The target is an HNH domain-containing protein from Eubacteriales, with the sequence: MLKRQRPVRSHHGVVFRTNSANKKRLATDFSHRCGYCDDLDFYAGGYTVYQVEHFAPESKFPDLKYDYDNLIYACPWCNRAKWDKWPSDDPKKNIIGNIGFVDPCTDEYFLHLDRNEDGSIKCLSPLGKYMYDTLHLHLKRHEVIHNIDKLKEAHDRLERNIEEDKEAGKDISVKIATKQLIDDQFFKYYNLLQKLAQEIT

The starting binder is a nanobody (VHH) of 118 residues: QVKLEESGGGLVQAGGSLRLSCAASGRISSNSANGWFRQTPGKERELVAAIYRSDSFTHYADSVKGRFTISRDNAKSTVYLQMNSLKPEDTAVYYCAAIPIYAVKYYWGPGTQVTVSS

Predicted starting complex, target first:
């Protein structure tokens, strides 16, 4: 799946009339991940830098500005790429043919986008292709952050398993070599992220 | 269950080349690291080369850097070790391994003998 966990909105309709109040709830509902690319906000300046994204754009549909059902927690890259793009003059007509956007809080989102084995995002449909291109989901940062997350989890799990085996008197030499490989790959991706962050995108 | 099988070992003169193959059958996690290990009698297995994802994310033991190349063909579910400029000290049983990084369980092949004559 593209996302580790499907976000679920904890509120409906207009409850809060400020972006900051809504953003606080969205961060929790989205597990601090971008609704479109799944990047954890930790890797991009955190909560302060992530944004309230208006699914039906505010510039075209200002009455939905504070409607919680129209709000998404998004990274600056996905938010900037989407901007005010919309396929129709109706906020409920989010898809026309193969053009438009799927609400990332719905199960339908996973029918259109997934990940390759290398962690890069891939398209599953013509609508998925439109979203991929329009949201710039090709950006190398999305692949890199996904891999850093996966390798950190693998490192932590292997470290615990090594300690368990050590306490049980088992040979750990192969697992130590594997941990060195995982750590080396983690730092290769970490260095790539650092390089990408130094480039103006 | 994952089953790994090495091929391409054998006898070769010093300075020669061999290409080892490791074919996978069964279910392997899409996020597996793959490695080649070698073992001589009386010693522990040592990591020779490993690959995660692509050629840009590889690791080599110092003793083989510049002589050995690991690669991965995802379409064939096969990992290769190209061994060039072989030395007698490269003589060992070579094992391929698959490491699903979330499960931390190793899958090993039965090994293939590489013998380098002087």
């Amino acid at each position: 799946m593209l996302k580790r966990q499907r976000p679920v909105r904890s509120h409906h309709g207009v409850v809060f009339r400020t972006n900051s109040a809504n953003k606080k709830r969205l961060a929790t509902d989205f597990s601090h991940r971008c609704g479109y690319c799944d990047d954890l906000d930790f890797y991009a300046g955190g909560y302060t830098v992530y944004q309230v994204e208006h699914f039906a754009p505010e510039s075209k549909f200002p009455d939905l500005k504070y409607d919680y059902d129209n709000l998404i927690y998004a990274c600056p890259w996905c938010n900037r790429a989407k901007w005010d793009k919309w396929p129709s003059d109706d906020p409920k007509k989010n898809i026309i043919g193969n053009i438009g956007f799927v609400d990332p809080c719905t199960d339908e989102y996973f029918l259109h986008l997934d990940r390759n084995e290398d962690g890069s995002i891939k398209c599953l449909s013509p609508l998925g292709k439109y979203m991929y291109d329009t949201l710039h989901l090709h950006l190398k940062r999305h692949e890199v952050i996904h891999n850093i997350d996966k390798l950190k989890e693998a490192h932590d799990r292997l470290e615990r398993n090594i300690e368990e085996d050590k306490e049980a008197g088992k040979d750990i030499s192969v697992k130590i070599a594997t941990k060195q490989l995982i750590d080396d790959q983690f730092f290769k991706y970490y260095n790539l992220l650092q390089k990408l962050a130094q480039e103006i995108t | 269950q994952v089953k790994l099988e090495e091929s391409g070992g054998g006898l070769v003169q010093a300075g020669g080349s061999l290409r080892l193959s490791c074919a996978a059958s069964g279910r392997i996690s899409s996020n597996s690291a793959n490695g080649w290990f070698r073992q001589t009698p009386g010693k522990e297995r040592e990591l020779v080369a490993a690959i995660y994802r692509s050629d840009s994310f590889t690791h080599y033991a110092d003793s083989v850097k510049g002589r050995f190349t690991i690669s991965r063909d995802n379409a064939k579910s096969t990992v290769y070790l190209q061994m060039n400029s072989l030395k007698p000290e490269d003589t060992a049983v070579y094992y391929c391994a698959a490491i699903p990084i979330y499960a931390v369980k190793y899958y090993w092949g039965p090994g293939t003998q590489v013998t380098v004559s002087s």

Residues are numbered sequentially along each chain, not by an antibody scheme. The target site comprises helical residues from N147 to R157 and from S173 to K188, together with loop residues E117, D118 and D171. All structures and outcomes are computed predictions, untested by experiment. Each variant is made from the parent sequence, the best design up to that point, and replaces it only by improving on it.

The first variant combines I99L and Y106N in CDR3. Binder I99 rests against target T178, while Y106 lies across target V174, K175 and T178 and hydrogen-bonds to the threonine. Relative to the parent sequence, the pair is predicted to disfavor complex formation. The variant cannot be placed reliably on the target. Asparagine probably covers too little of the helix, although either mutation could be responsible.

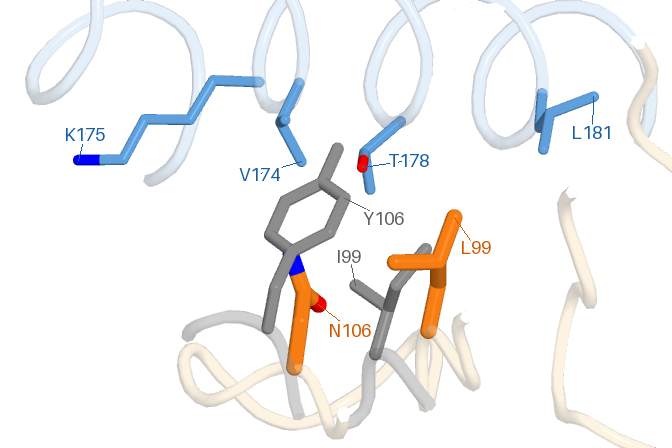
Y106N and I99L near target V174, K175, T178 and L181, with old side chains gray, new ones orange and target residues blue. Dashes in these pictures mark polar contacts in a single prediction; the description keeps to bonds found in a majority of the models.

Y102H changes a CDR3 tyrosine that contacts target K150 and E153, hydrogen-bonding to K150 and, through its backbone, to target R157. The variant is dropped, as it is predicted to bind worse. Its position is uncertain, but the smaller, more polar histidine plausibly fits less well along the lysine's hydrocarbon chain.

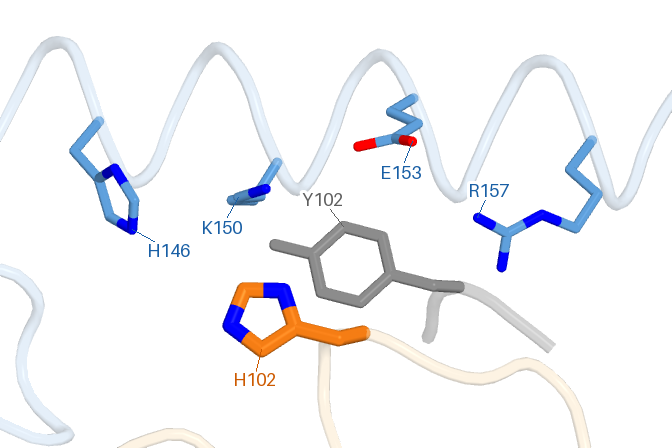
Y102H beside target K150, E153 and R157.

I99T and Y102E alter the binder's contacts with target T178 and with target K150, E153 and R157, respectively. With these mutations, the binder is expected to bind less avidly. No dependable complex emerges. Both remove nonpolar surface, a possible cost that cannot be divided between them.

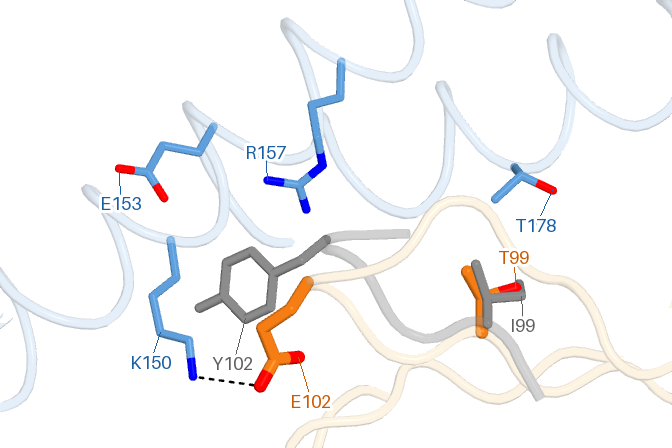
Y102E and I99T with target K150, E153, R157 and T178.

S30R in CDR1 replaces a serine touching target E117, and H59Y in CDR2 a histidine grazing target L181 and D184. The binder bearing them is predicted to perform like the parent sequence, which is retained. Binder R30 still touches target E117 without forming a salt bridge, Y59 remains peripheral, and V104 loses target L158. The larger side chains apparently add little.

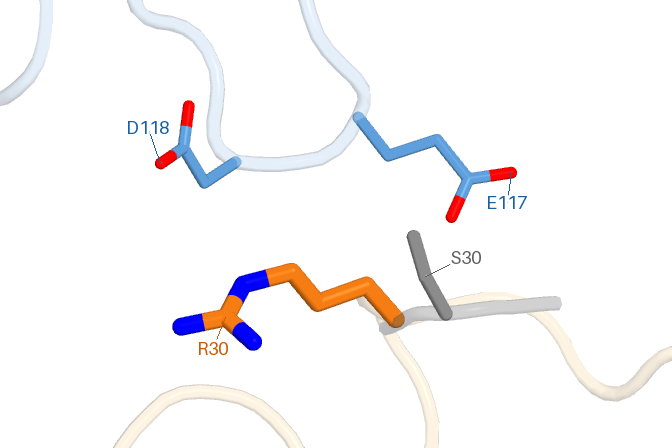
S30R near target E117 and D118, with the old binder laid onto the new pose.

N31K changes a CDR1 residue that only brushes target E117, and S56T a CDR2 residue with no persistent contact. Predicted binding is weaker than that of the parent sequence. The binding mode is unresolved, and the sparse original contacts do not explain the loss.

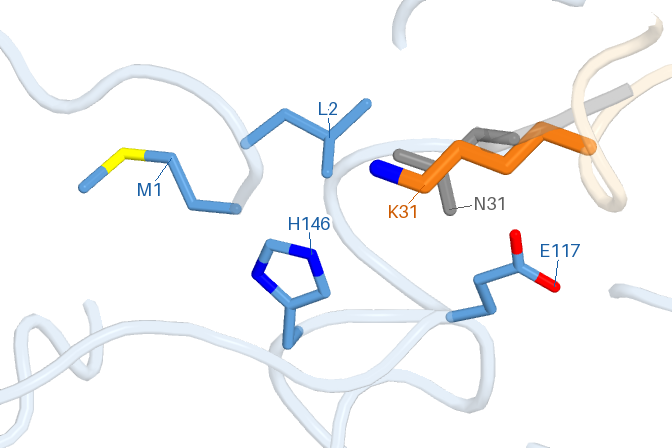
N31K with target M1, L2, E117 and H146.

Y52P removes a CDR2 ring lying against target L151 and Q185, while Y102F removes the hydroxyl that bonds to target K150. Introducing them lowers the predicted affinity. The binder has no well-defined placement. Proline may distort CDR2, so phenylalanine cannot be judged separately.

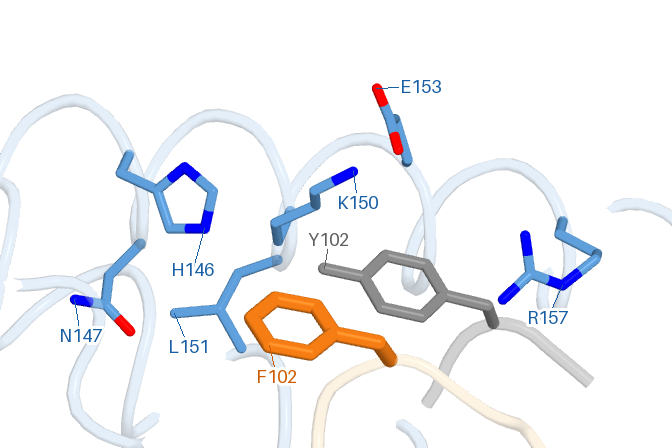
Y102F among target N147, K150, L151, E153 and R157.

S30I and I101L change the binder residues touching target E117 and A154, respectively. Relative to the parent sequence, they are predicted to favor complex formation, and both are carried forward. Binder I30 spans target E117 and D118, and its neighbors S29 and N31 gain hydrogen bonds to E117. In CDR3, L101 now meets target I182, while V104 loosens from target R157 and L158. A better-seated CDR1 or the different branching of leucine could underlie the gain.

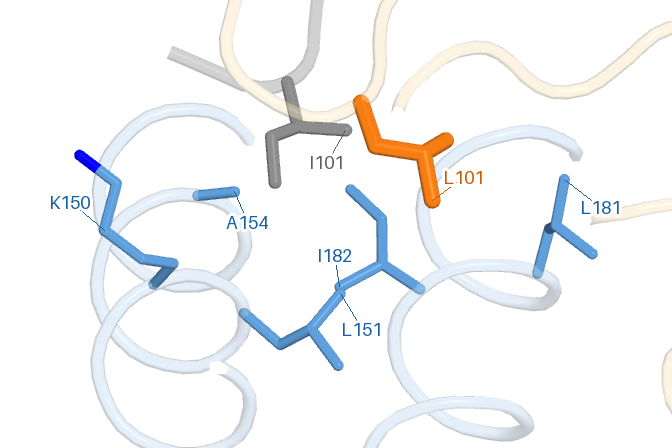
I101L among target L151, A154, L181 and I182.

Y52E and Y102L replace tyrosines that now lie against target Q185 and against target K150 and L151, respectively. The prediction is neither gain nor loss, so the parent sequence stands. Binder L102 preserves the tyrosine's contacts, including the backbone bond to target R157, suggesting that a nonpolar side chain can serve here without a ring. Binder E52 sits near the like charge of target D184, perhaps offset by new hydrogen bonds from binder H59 to D184 and from binder E44 to target S173.

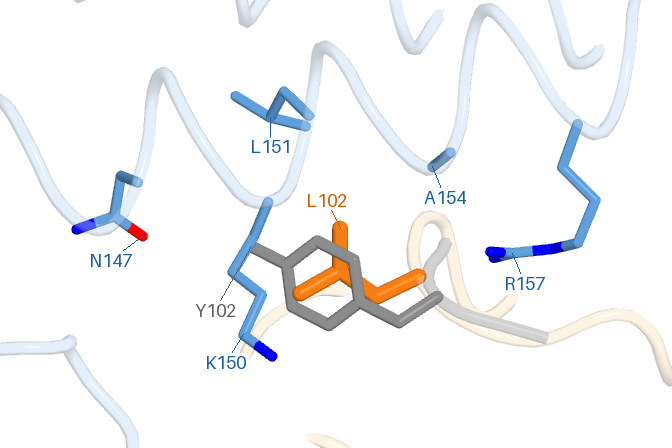
Y102L beside target N147, K150, L151 and R157.

L101W enlarges the residue touching target I182, and Y106T shortens the one that covers target V174 and bonds to T178. With this pair, the binder is expected to bind far less avidly. No trustworthy arrangement is found. Tryptophan may crowd the interface, threonine may leave the helix uncovered, or both.

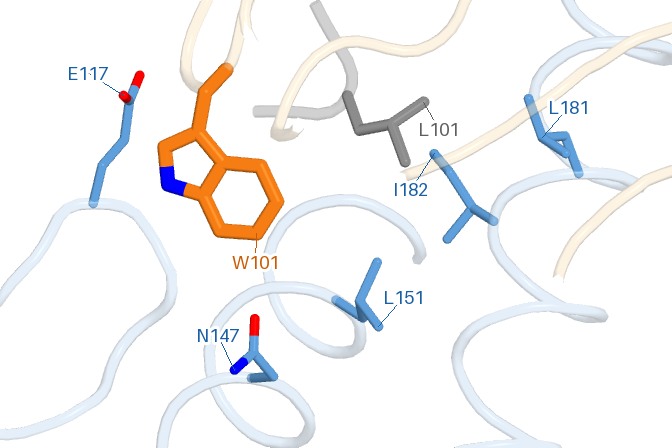
L101W near target L151, L181 and I182, with the variant laid onto the earlier design's pose.

F57N replaces a CDR2 ring resting on target Q185 and K188, while V104I extends a CDR3 residue that skims target R157 and N161. The binder bearing them is predicted to outperform the parent sequence by a wide margin and takes its place. Binder N57 hydrogen-bonds to target Q185 and K188, and I104 settles against target R157, L158 and N161. An amide plausibly suits the polar partners and an added carbon improves packing, but neither mutation is tested alone.

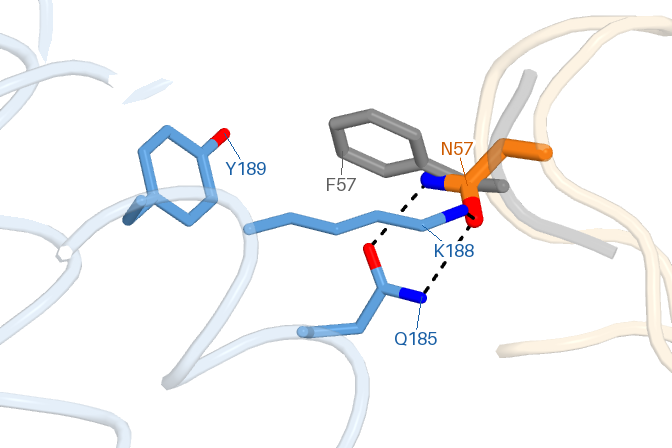
F57N with target Q185, K188 and Y189.

I30S restores serine where isoleucine touches target E117 and D118. It comes with Y102H, at a tyrosine that now bonds to target N147 and rests on K150 and L151. Computed binding is far weaker than that of the parent sequence. Binder S30 reaches only target E117, and H102 keeps only its backbone bond to target R157, so lost packing at either position may contribute.

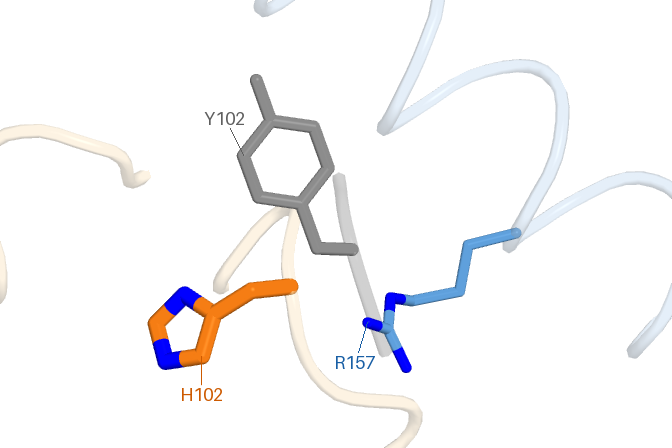
Y102H near target R157, with the old binder laid onto the new pose.

Y102H is next made alone, replacing the same tyrosine against target N147, K150 and L151 while binder I30 stays. Introducing it sharply lowers the predicted affinity. The histidine merely grazes target R157, and binder N57 loses its bond to target K188. This mutation thus suffices for a large loss, probably because histidine cannot reproduce the nonpolar packing of tyrosine or leucine.

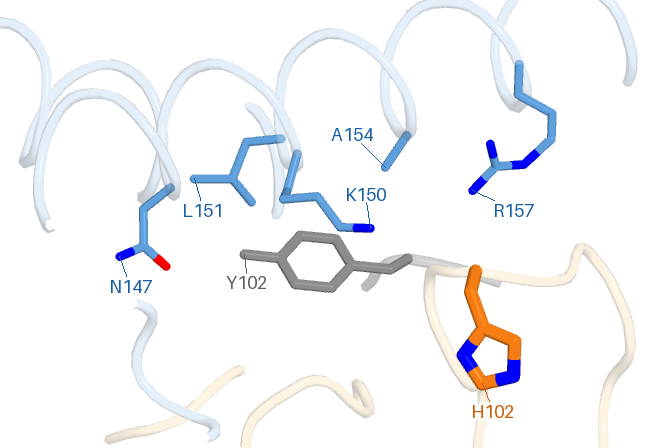
Y102H among target N147, K150, L151 and R157.

Y52K and L101A change the binder residues contacting target Q185 and I182, respectively. Relative to the parent sequence, they are predicted to strongly disfavor complex formation. The geometry of the complex is uncertain. Alanine is probably too short to reach target I182, though the lysine may also matter.

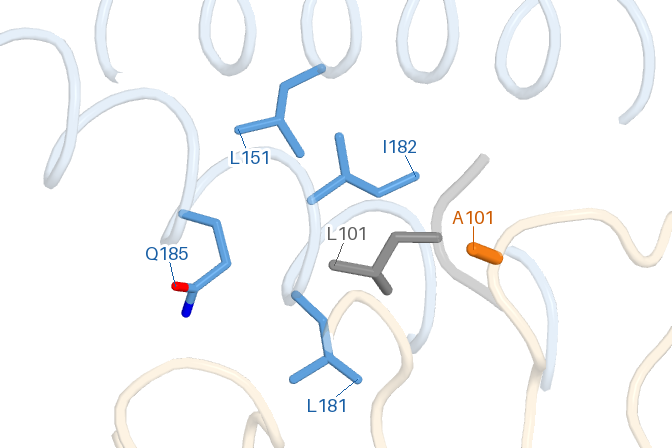
L101A near target L151, L181, I182 and Q185, with the variant laid onto the earlier design's pose.

L101Y alone exchanges the leucine against target I182 for an aromatic residue. The variant is predicted to bind much worse and is discarded. Although its contacts cannot be assigned, a bulky ring with a polar tip seems ill suited to the nonpolar spot that leucine occupies.

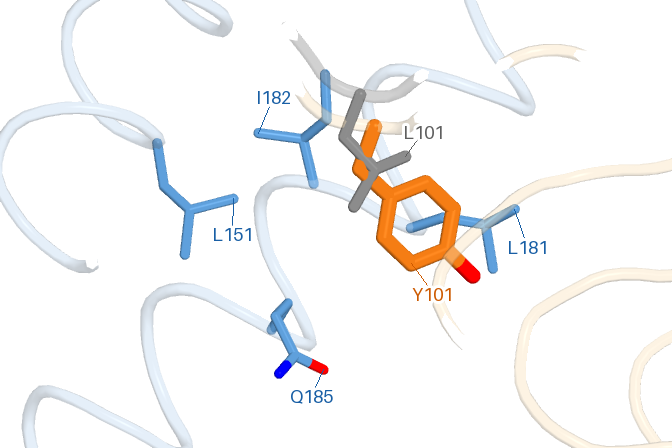
L101Y among target L151, L181, I182 and Q185.

N57S shortens the residue bonded to target Q185 and K188, and Y106L replaces the ring over target V174, K175 and T178. With these mutations, the binder is expected to bind much less avidly. It shifts on the target, S57 retaining only a bond to target K188 and L106 only packing against target T178. Binder I30, N31 and F37 also lose contacts, suggesting that one or both original side chains help to set the orientation.

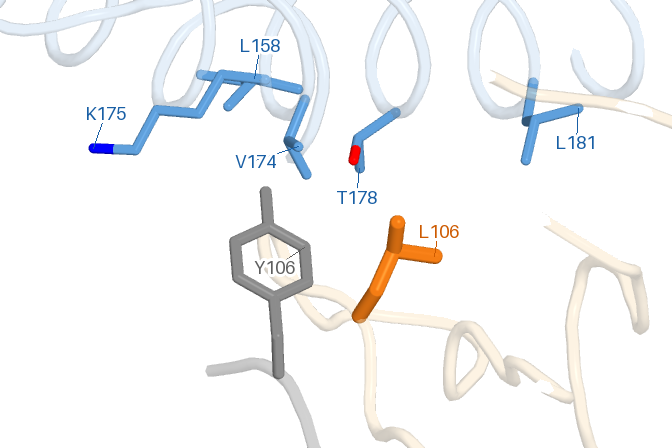
Y106L with target V174, K175, T178 and L181.

A33E puts a charge at a CDR1 position lightly touching target L181, and L101I restores isoleucine beside target I182. The binder bearing both is predicted to fall far short of the parent sequence. It adopts no reliable orientation. A carboxylate near target L181 could be costly, as could the changed branching at binder position 101.

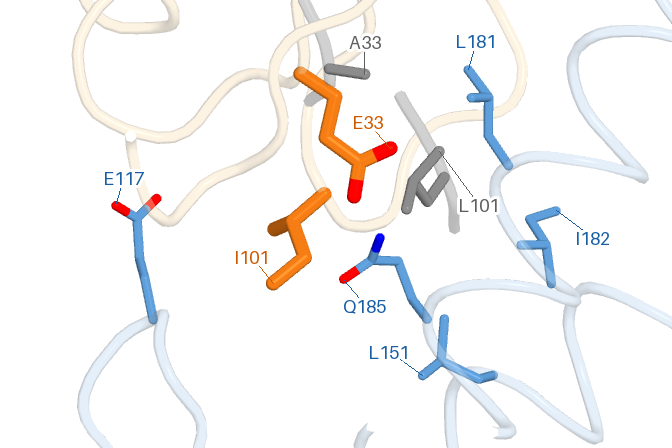
L101I and A33E near target L151, L181 and I182, with the variant laid onto the earlier design's pose.

S54A removes a hydroxyl from a CDR2 residue with no lasting target contact. Modelled binding is stronger than that of the parent sequence, and the mutation is kept. The alanine only brushes target Q185, but binder Y52 gains packing against target L181 and a hydrogen bond to its backbone, and binder D55 bonds to Q185. Binder R53 meanwhile releases target D118, N147 and Y189. The benefit appears indirect, arising from a resettling of the loop.

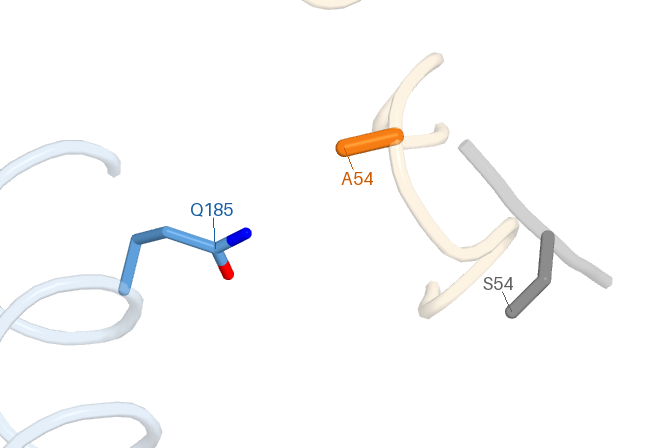
S54A beside target Q185, with the old binder laid onto the new pose.

Y102H and A103E alter adjacent CDR3 residues, the tyrosine engaging target N147, K150 and L151 and the alanine skimming target R157. Introducing them greatly lowers the predicted affinity. Binder H102 holds only its backbone bond to target R157, E103 forms no salt bridge with that arginine, and binder L47 and Y52 lose target L181. Given its earlier effect alone, the histidine could account for the loss.

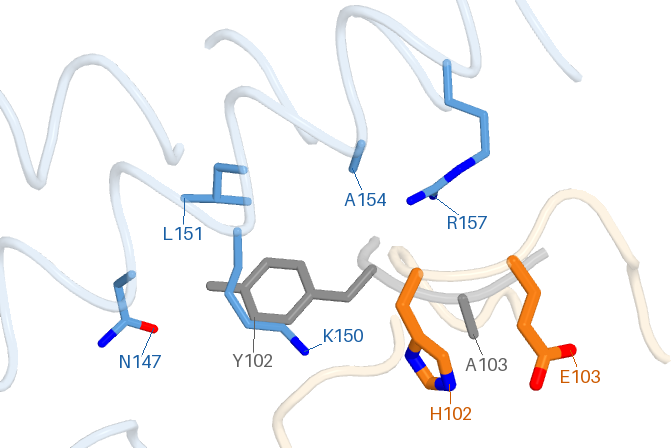
Y102H and A103E with target N147, K150, L151 and R157.

The best design overall, predicted to bind far better than the starting nanobody, carries S30I, S54A, F57N, I101L and V104I: QVKLEESGGGLVQAGGSLRLSCAASGRISINSANGWFRQTPGKERELVAAIYRADSNTHYADSVKGRFTISRDNAKSTVYLQMNSLKPEDTAVYYCAAIPLYAIKYYWGPGTQVTVSS

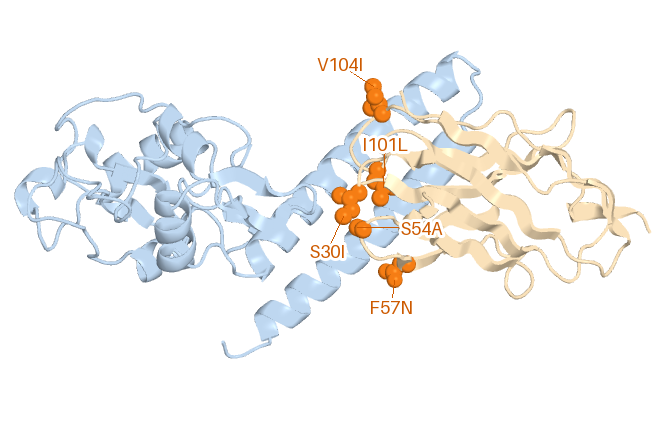
The final complex, with the target pale blue, the binder pale orange and side chains that differ from the start as orange spheres.

The predictions favor a binder whose CDR3 lays closely fitting nonpolar side chains along the target helices. Binder position 101 does best with leucine against target I182. Position 102 suits tyrosine, which covers target K150 and L151 and bonds to N147, although leucine is tolerated in one paired variant. Binder I99 against target T178 and L181, and Y106 against target V174 and T178, appear worth preserving, though neither is mutated alone. Framework residues F37, L47 and W108 extend this nonpolar face.

Around that core, the favored design presents I30 and its polar CDR1 neighbors to target E117, and a small alanine at position 54, with Y52 engaging target L181 and Q185. Binder N57 and I104 are favored as a pair, yet neither remains a prominent contact in the final complex, where binder D55 bonds to target Q185 and forms a salt bridge with K188. The predictions argue most directly against histidine at binder position 102 and tyrosine at 101. Paired mutations further caution against alanine, isoleucine or tryptophan at 101, smaller side chains at 106, and assuming that a charge placed near its opposite on the target will form a salt bridge.